# Editing a minibinder against a dehydratase medium subunit

The target was the dehydratase medium subunit from Bacillota.

Target sequence: MMVRESTAVKPSVIIYVKPHGGQEAKVREVQAGLEEEGIPSVLRSGDGDAVGLAHRGAVESQLEVGVGVDADTMSVHMRKLPSDKPLFVSADRENPIVWRHLGYNAARLVKGIPFKVLPEKETGSIDGSGDLECRIADVVRKLLLQKL

Starting binder: QTLLEVLRKRGFTNPEVLQELEEIFEEANFPDAEDYETAALIALDVLSEYKERLNESDALSPEEKQRYIRIATSHIRFIIQAYARRRRLRRRQ

This is the structural model for those sequences.
Amino acid sequence: MMVRESTAVKPSVIIYVKPHGGQEAKVREVQAGLEEEGIPSVLRSGDGDAVGLAHRGAVESQLEVGVGVDADTMSVHMRKLPSDKPLFVSADRENPIVWRHLGYNAARLVKGIPFKVLPEKETGSIDGSGDLECRIADVVRKLLLQKL
Amino acid sequence: QTLLEVLRKRGFTNPEVLQELEEIFEEANFPDAEDYETAALIALDVLSEYKERLNESDALSPEEKQRYIRIATSHIRFIIQAYARRRRLRRRQ
Repeated sequence: MMVRESTAVKPSVIIYVKPHGGQEAKVREVQAGLEEEGIPSVLRSGDGDAVGLAHRGAVESQLEVGVGVDADTMSVHMRKLPSDKPLFVSADRENPIVWRHLGYNAARLVKGIPFKVLPEKETGSIDGSGDLECRIADVVRKLLLQKL
Repeated sequence: QTLLEVLRKRGFTNPEVLQELEEIFEEANFPDAEDYETAALIALDVLSEYKERLNESDALSPEEKQRYIRIATSHIRFIIQAYARRRRLRRRQ
């Protein structure tokens, strides 16, 4: 069977980790979130903080999304964003549900589908912003559906 | 550079809708102009990506279009809250 260059490396979200105690559980949950959403991932190690590592992963990834992990922090980043302005950051060091949701939402960022909402009791609810979400939805609908 | 100026350069030209978006961003009370500008640039990239996806497929049902609107809304809300909320998360201690 002839092998083409296109079978070598699958485009993947890159998870960059600054080595630390407890990283295995964090990586496992992020990888599980990505896998459940059908997005491949590659693990790499590096120096720096979670935000810089996430951006490095996004720059190196063909999918343009990266996850960064250090001892205190996890971050999701996109290639086009300035390196110090990540899409989001989580400082929850002890909640595997939050770690898994970072994986879900990194995958959903790649796929361009709605983010999964964390369970209300585990996130400290952003105040009931039904008005805000409706206003954003109205604006988005008008902007996206106005062709020409 | 304001959000409105950036959006107009990208072809979003309905002034009443752009004004409403700017009011939403101003009401979020970002910690500084840099966070405002960053959130605006990310929101622009999201809007541009979804506008391209809507233009790439002629076969989308009304339900699929509504789904894309929901997706974009979710991303923009998340971005606004992440950058505006950073001030609250960086309180002392």

All structures and binding changes described here were computed, and none was checked by experiment.

## Along binder helices 3 and 4

The first candidate carried Y50V/K65L/F78R/Q81L. In the starting template, Y50 hydrogen-bonded to the backbone of target G112 and lay against target L144, while K65 grazed target L145. F78 contacted target F88 and F115, and Q81 met target I126. The candidate ranked worse and was dropped. No reliable pose emerged, but losing the tyrosine's hydrogen bond or placing a charge against aromatic rings could have been costly.

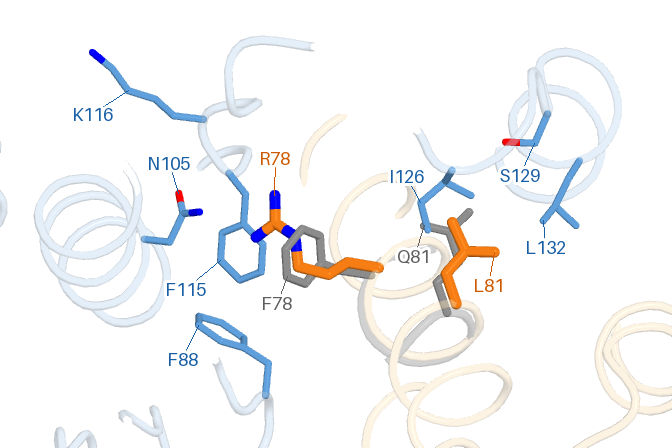
F78R and Q81L near target F88, F115 and I126, with old side chains gray, new ones orange and target residues blue. In every panel, a dashed line is a polar contact in that particular model; the text follows the consensus of the predictions, so the two can differ.

Next came I71P/R77L/R85N/R86G. I71 rested on target G112, I113 and P114. R77 hydrogen-bonded to target S129, formed a salt bridge with target E133 and touched target I136. Binder R85 met target I126, and R86 had no stable partner. Predicted affinity was about unchanged, so the template stayed. The pose was too uncertain to explain why.

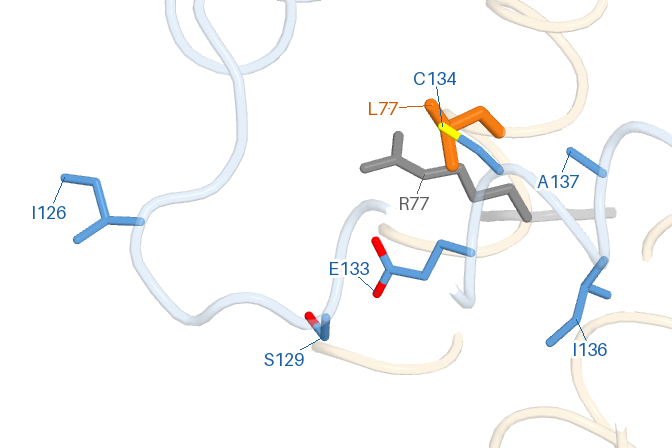
R77L beside target S129, E133 and I136.

In K65E/I69V/H75F/F78A, positions 65 and 78 were revisited. Of the other residues, I69 lay against target R141 and L145, and H75 touched target F115 and hydrogen-bonded to the backbone of target I113. The calculation favored this candidate, which became the template. In a shifted pose, E65 and V69 kept the old partners, F75 met target E64 and M78, and A78 met target M78 and L87. Binder E49 gained a salt bridge with target K80. Redistributing bulk along helix 4 may have improved its fit, though no edit could be credited alone.

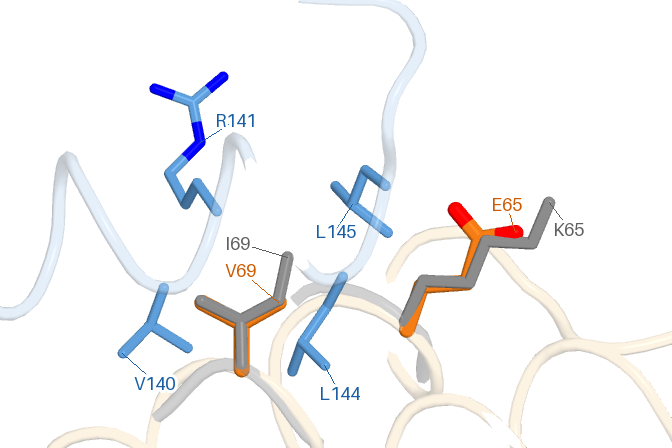
I69V and K65E near target R141 and L145.

L54I/V69P/R86T altered L54, which contacted target L144 and L145, and V69, which contacted target R141 and L145. R86 sat near the like charge of target K85. The candidate scored far below the template and was discarded. Its pose was unresolved. Proline lacks the amide hydrogen needed for helical hydrogen bonding, so it may have distorted helix 4.

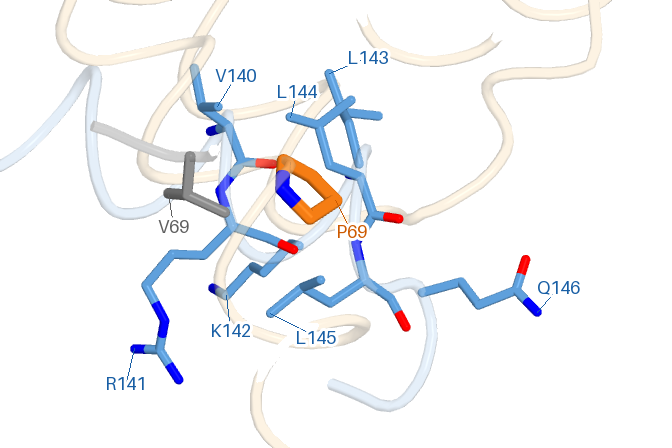
V69P near target V140, R141 and L145.

T13S/Q66E/I71T changed residues with little involvement: T13 and Q66 had no lasting target contacts, and I71 now only brushed target V110. The modelled interaction became much stronger, and this was the new template. The pose moved again. S13 remained free, but E66 formed a salt bridge with target R141, and T71 hydrogen-bonded to the backbone of target G112. Binder S74 regained its hydrogen bond to the backbone of target F115, and A78 settled against target F88. The added polar links plausibly anchored helix 4 together.

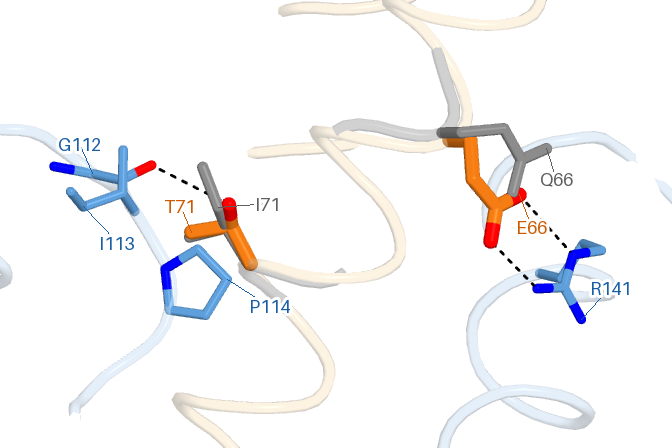
I71T and Q66E with target G112, I113, P114 and R141.

In Q1S/R77L/L89A, only R77 had steady partners, forming a salt bridge with target E133 and touching target I136. Predicted affinity fell, and the template was retained. L77 contacted target L132, E133 and I136 without the salt bridge, and binder T71 lost contact with target I113. These losses may have mattered, but indirect effects of the other edits could not be excluded.

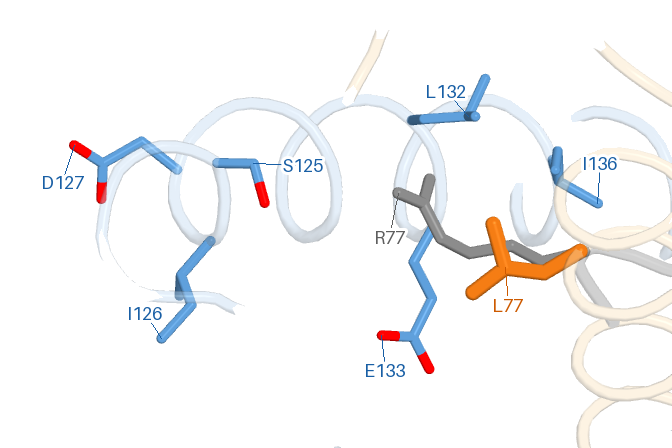
R77L among target L132, E133 and I136.

## Aromatic residues at the edges

F12A shortened a binder loop residue that rested on target L143. This candidate was disfavored by the calculation and set aside. A12 made no stable contact, suggesting that the position needed enough hydrophobic bulk to reach the leucine.

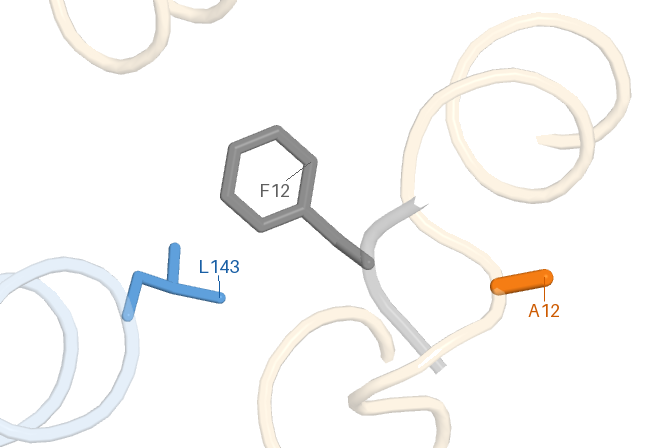
F12A beside target L143.

Y83M replaced a helix 4 tyrosine that lay against target K85 and hydrogen-bonded to its backbone. It ranked far worse and was not kept. No dependable pose was obtained, but methionine offers neither a hydroxyl nor a flat ring, and either feature could have secured this edge.

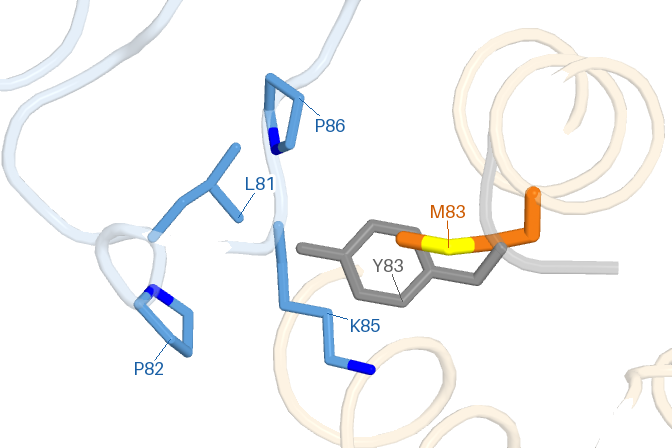
Y83M near target P82, K85 and P86.

## Around the target helix bearing R135 and L144

E20F/L21V/L54V/S74A spanned three binder helices. E20 formed a salt bridge with target R135 and, like L21, touched target V139. L54 contacted target L144 and L145, while S74 met target P114 and hydrogen-bonded to the backbone of target F115. The modelled interaction weakened sharply, so the template stood. In an altered pose, F20 lay on target I136 and V139, V21 lost contact, V54 reached only target L144, and A74 met target L109. Shorter hydrophobic side chains and the missing serine hydroxyl probably loosened the fit.

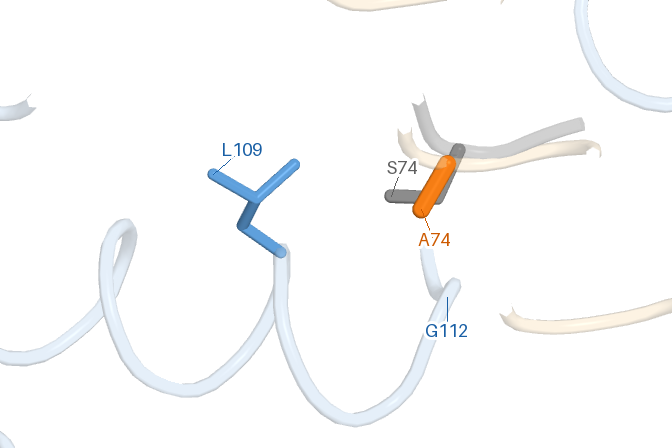
S74A near target L109 and G112.

I24A/E49Q/A78E followed. I24 rested on target R135 and I136, E49 paired with target K80, and A78 faced target F88 and F115. Predicted affinity fell steeply, and the edits were dropped. With no trustworthy pose, the cause stayed uncertain. Like the earlier arginine, E78 put a charge at a nonpolar site, while the other edits probably sacrificed packing and a salt bridge.

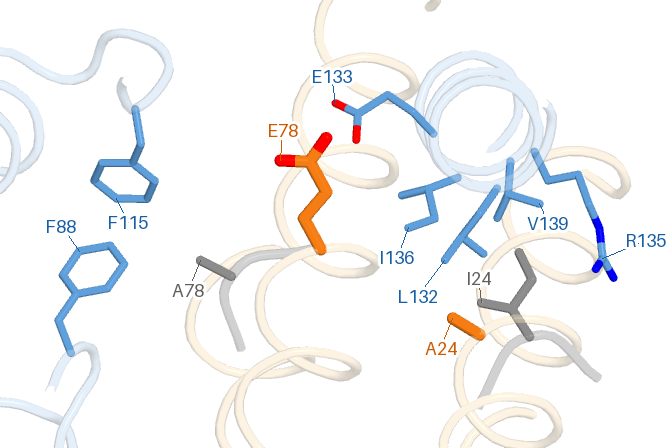
A78E and I24A with target F88, F115, R135 and I136.

I24L/E65V/R77L/A82L again involved I24, against target R135 and I136, and R77, paired with target E133. E65 touched target L145, and A82 touched target L87. This candidate scored well below the template, which remained in place. All the new side chains kept their neighbors, with L24 adding target V139 and L77 exchanging the salt bridge for contact with target L132. However, binder L54 and V69 lost target L145, and V17 lost target V139. Extra bulk at position 82 may have pushed the surfaces apart, although the contacts did not identify a cause.

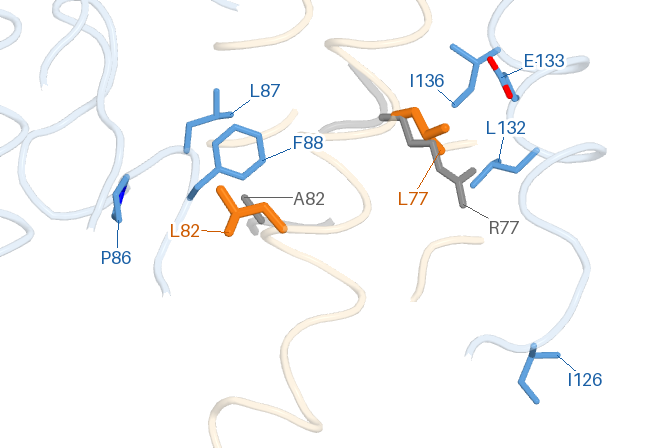
R77L and A82L near target L87, L132, E133 and I136.

## The contact face of helix 3

I42F enlarged a residue that contacted target L81. The candidate ranked better and took over as the template. F42 lay against target M78, whose flexible, sulfur-containing side chain suits an aromatic partner. Elsewhere, binder L47 gained target L143, F75 reached target G112, and K51 hydrogen-bonded to the backbone of target L144. The ring probably filled the available space more fully and helped seat its neighbors.

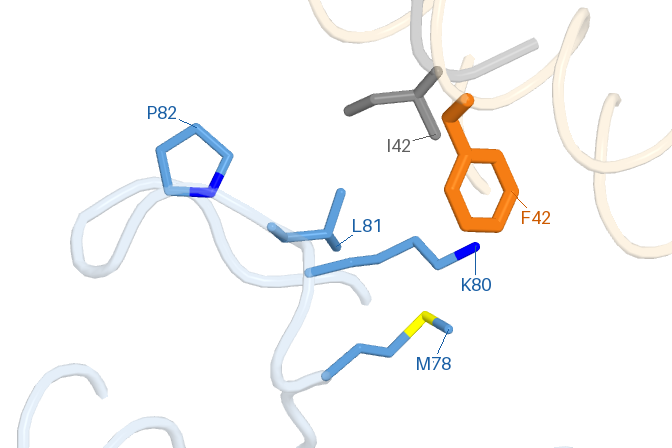
I42F beside target M78, K80 and L81.

E34W/L47F introduced aromatics in place of E34, the salt-bridge partner of target K85, and L47, which nestled among target V140, L143 and L144. The calculation strongly disfavored the pair, and neither was kept. The pose could not be established. Lost charge pairing or crowding at position 47 could have been responsible.

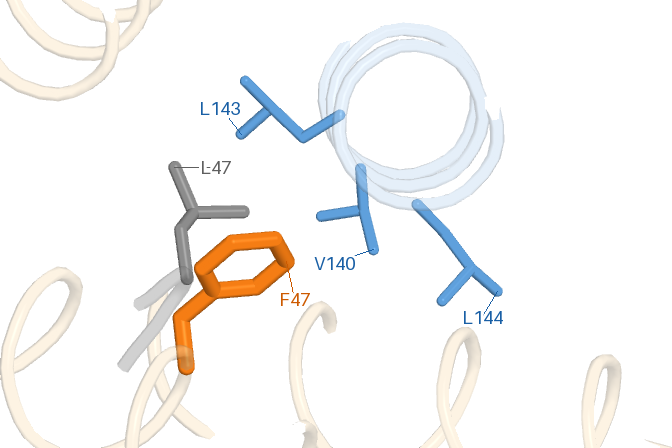
L47F among target V140, L143 and L144.

## Contacts from helices 2 and 4

V17A/R77L trimmed V17, which touched target V139, K142 and L143, and replaced R77, still contacting target E133 and I136. Predicted affinity rose, and the candidate became the template. A17 retained target K142 and L143, while L77 met target L132, E133 and I136. Binder F42 added target K80, although K51 and T71 lost their hydrogen bonds to the target backbone. R77L had also appeared in unchanged and lower-ranking candidates, so the gain may have come from A17 or from the altered context.

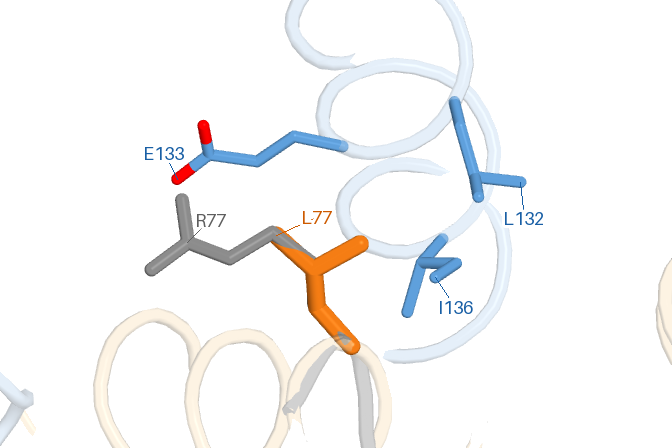
R77L against target L132, E133 and I136.

R67H changed a helix 4 residue with no persistent target contact. The candidate scored about level with the template and was not adopted. H67 touched target I113, a contact that apparently added little.

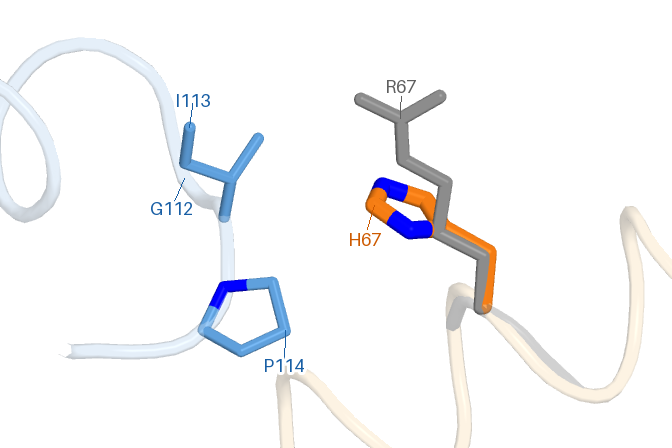
R67H near target G112, I113 and P114.

## The assembled interface

The best design carried T13S/V17A/I42F/K65E/Q66E/I69V/I71T/H75F/R77L/F78A. It ranked far better than the starting binder, and its interface was predicted with confidence.

Final binder: QTLLEVLRKRGFSNPEALQELEEIFEEANFPDAEDYETAALFALDVLSEYKERLNESDALSPEEEERYVRTATSFILAIIQAYARRRRLRRRQ

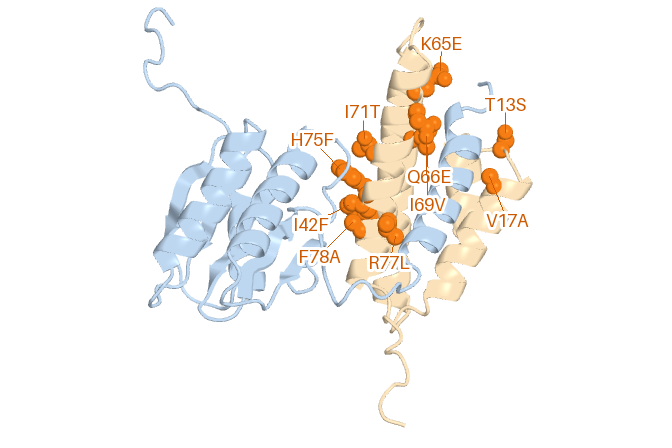
The final complex, with the target pale blue, the binder pale orange and side chains differing from the start shown as orange spheres.

The predictions favored hydrophobic coverage of the target helix running from L132 to L145, supplied by binder F12, L21, I24, L47, L54, V69 and L77. They also favored an aromatic residue at binder position 42, against target M78. In the best design, small A78 faced target F88 and F115, while F75 lay against target L109, G112 and F115.

Polar groups complemented this packing. Binder Y50, S74 and Y83 hydrogen-bonded to the target backbone at G112, F115 and K85, respectively. Acidic residues met the target's positive charges: binder E20 and E27 at target R135, E66 at target R141, D35 at target K85 and D45 at target K80.

The clearest changes to avoid, according to the calculation, were alanine for binder F12 and methionine for binder Y83, each tested alone. Charge at binder position 78, proline at 69, extra bulk at 47 or 82, and replacement of I24 or L54 also appeared disfavored, though only in combination with other edits.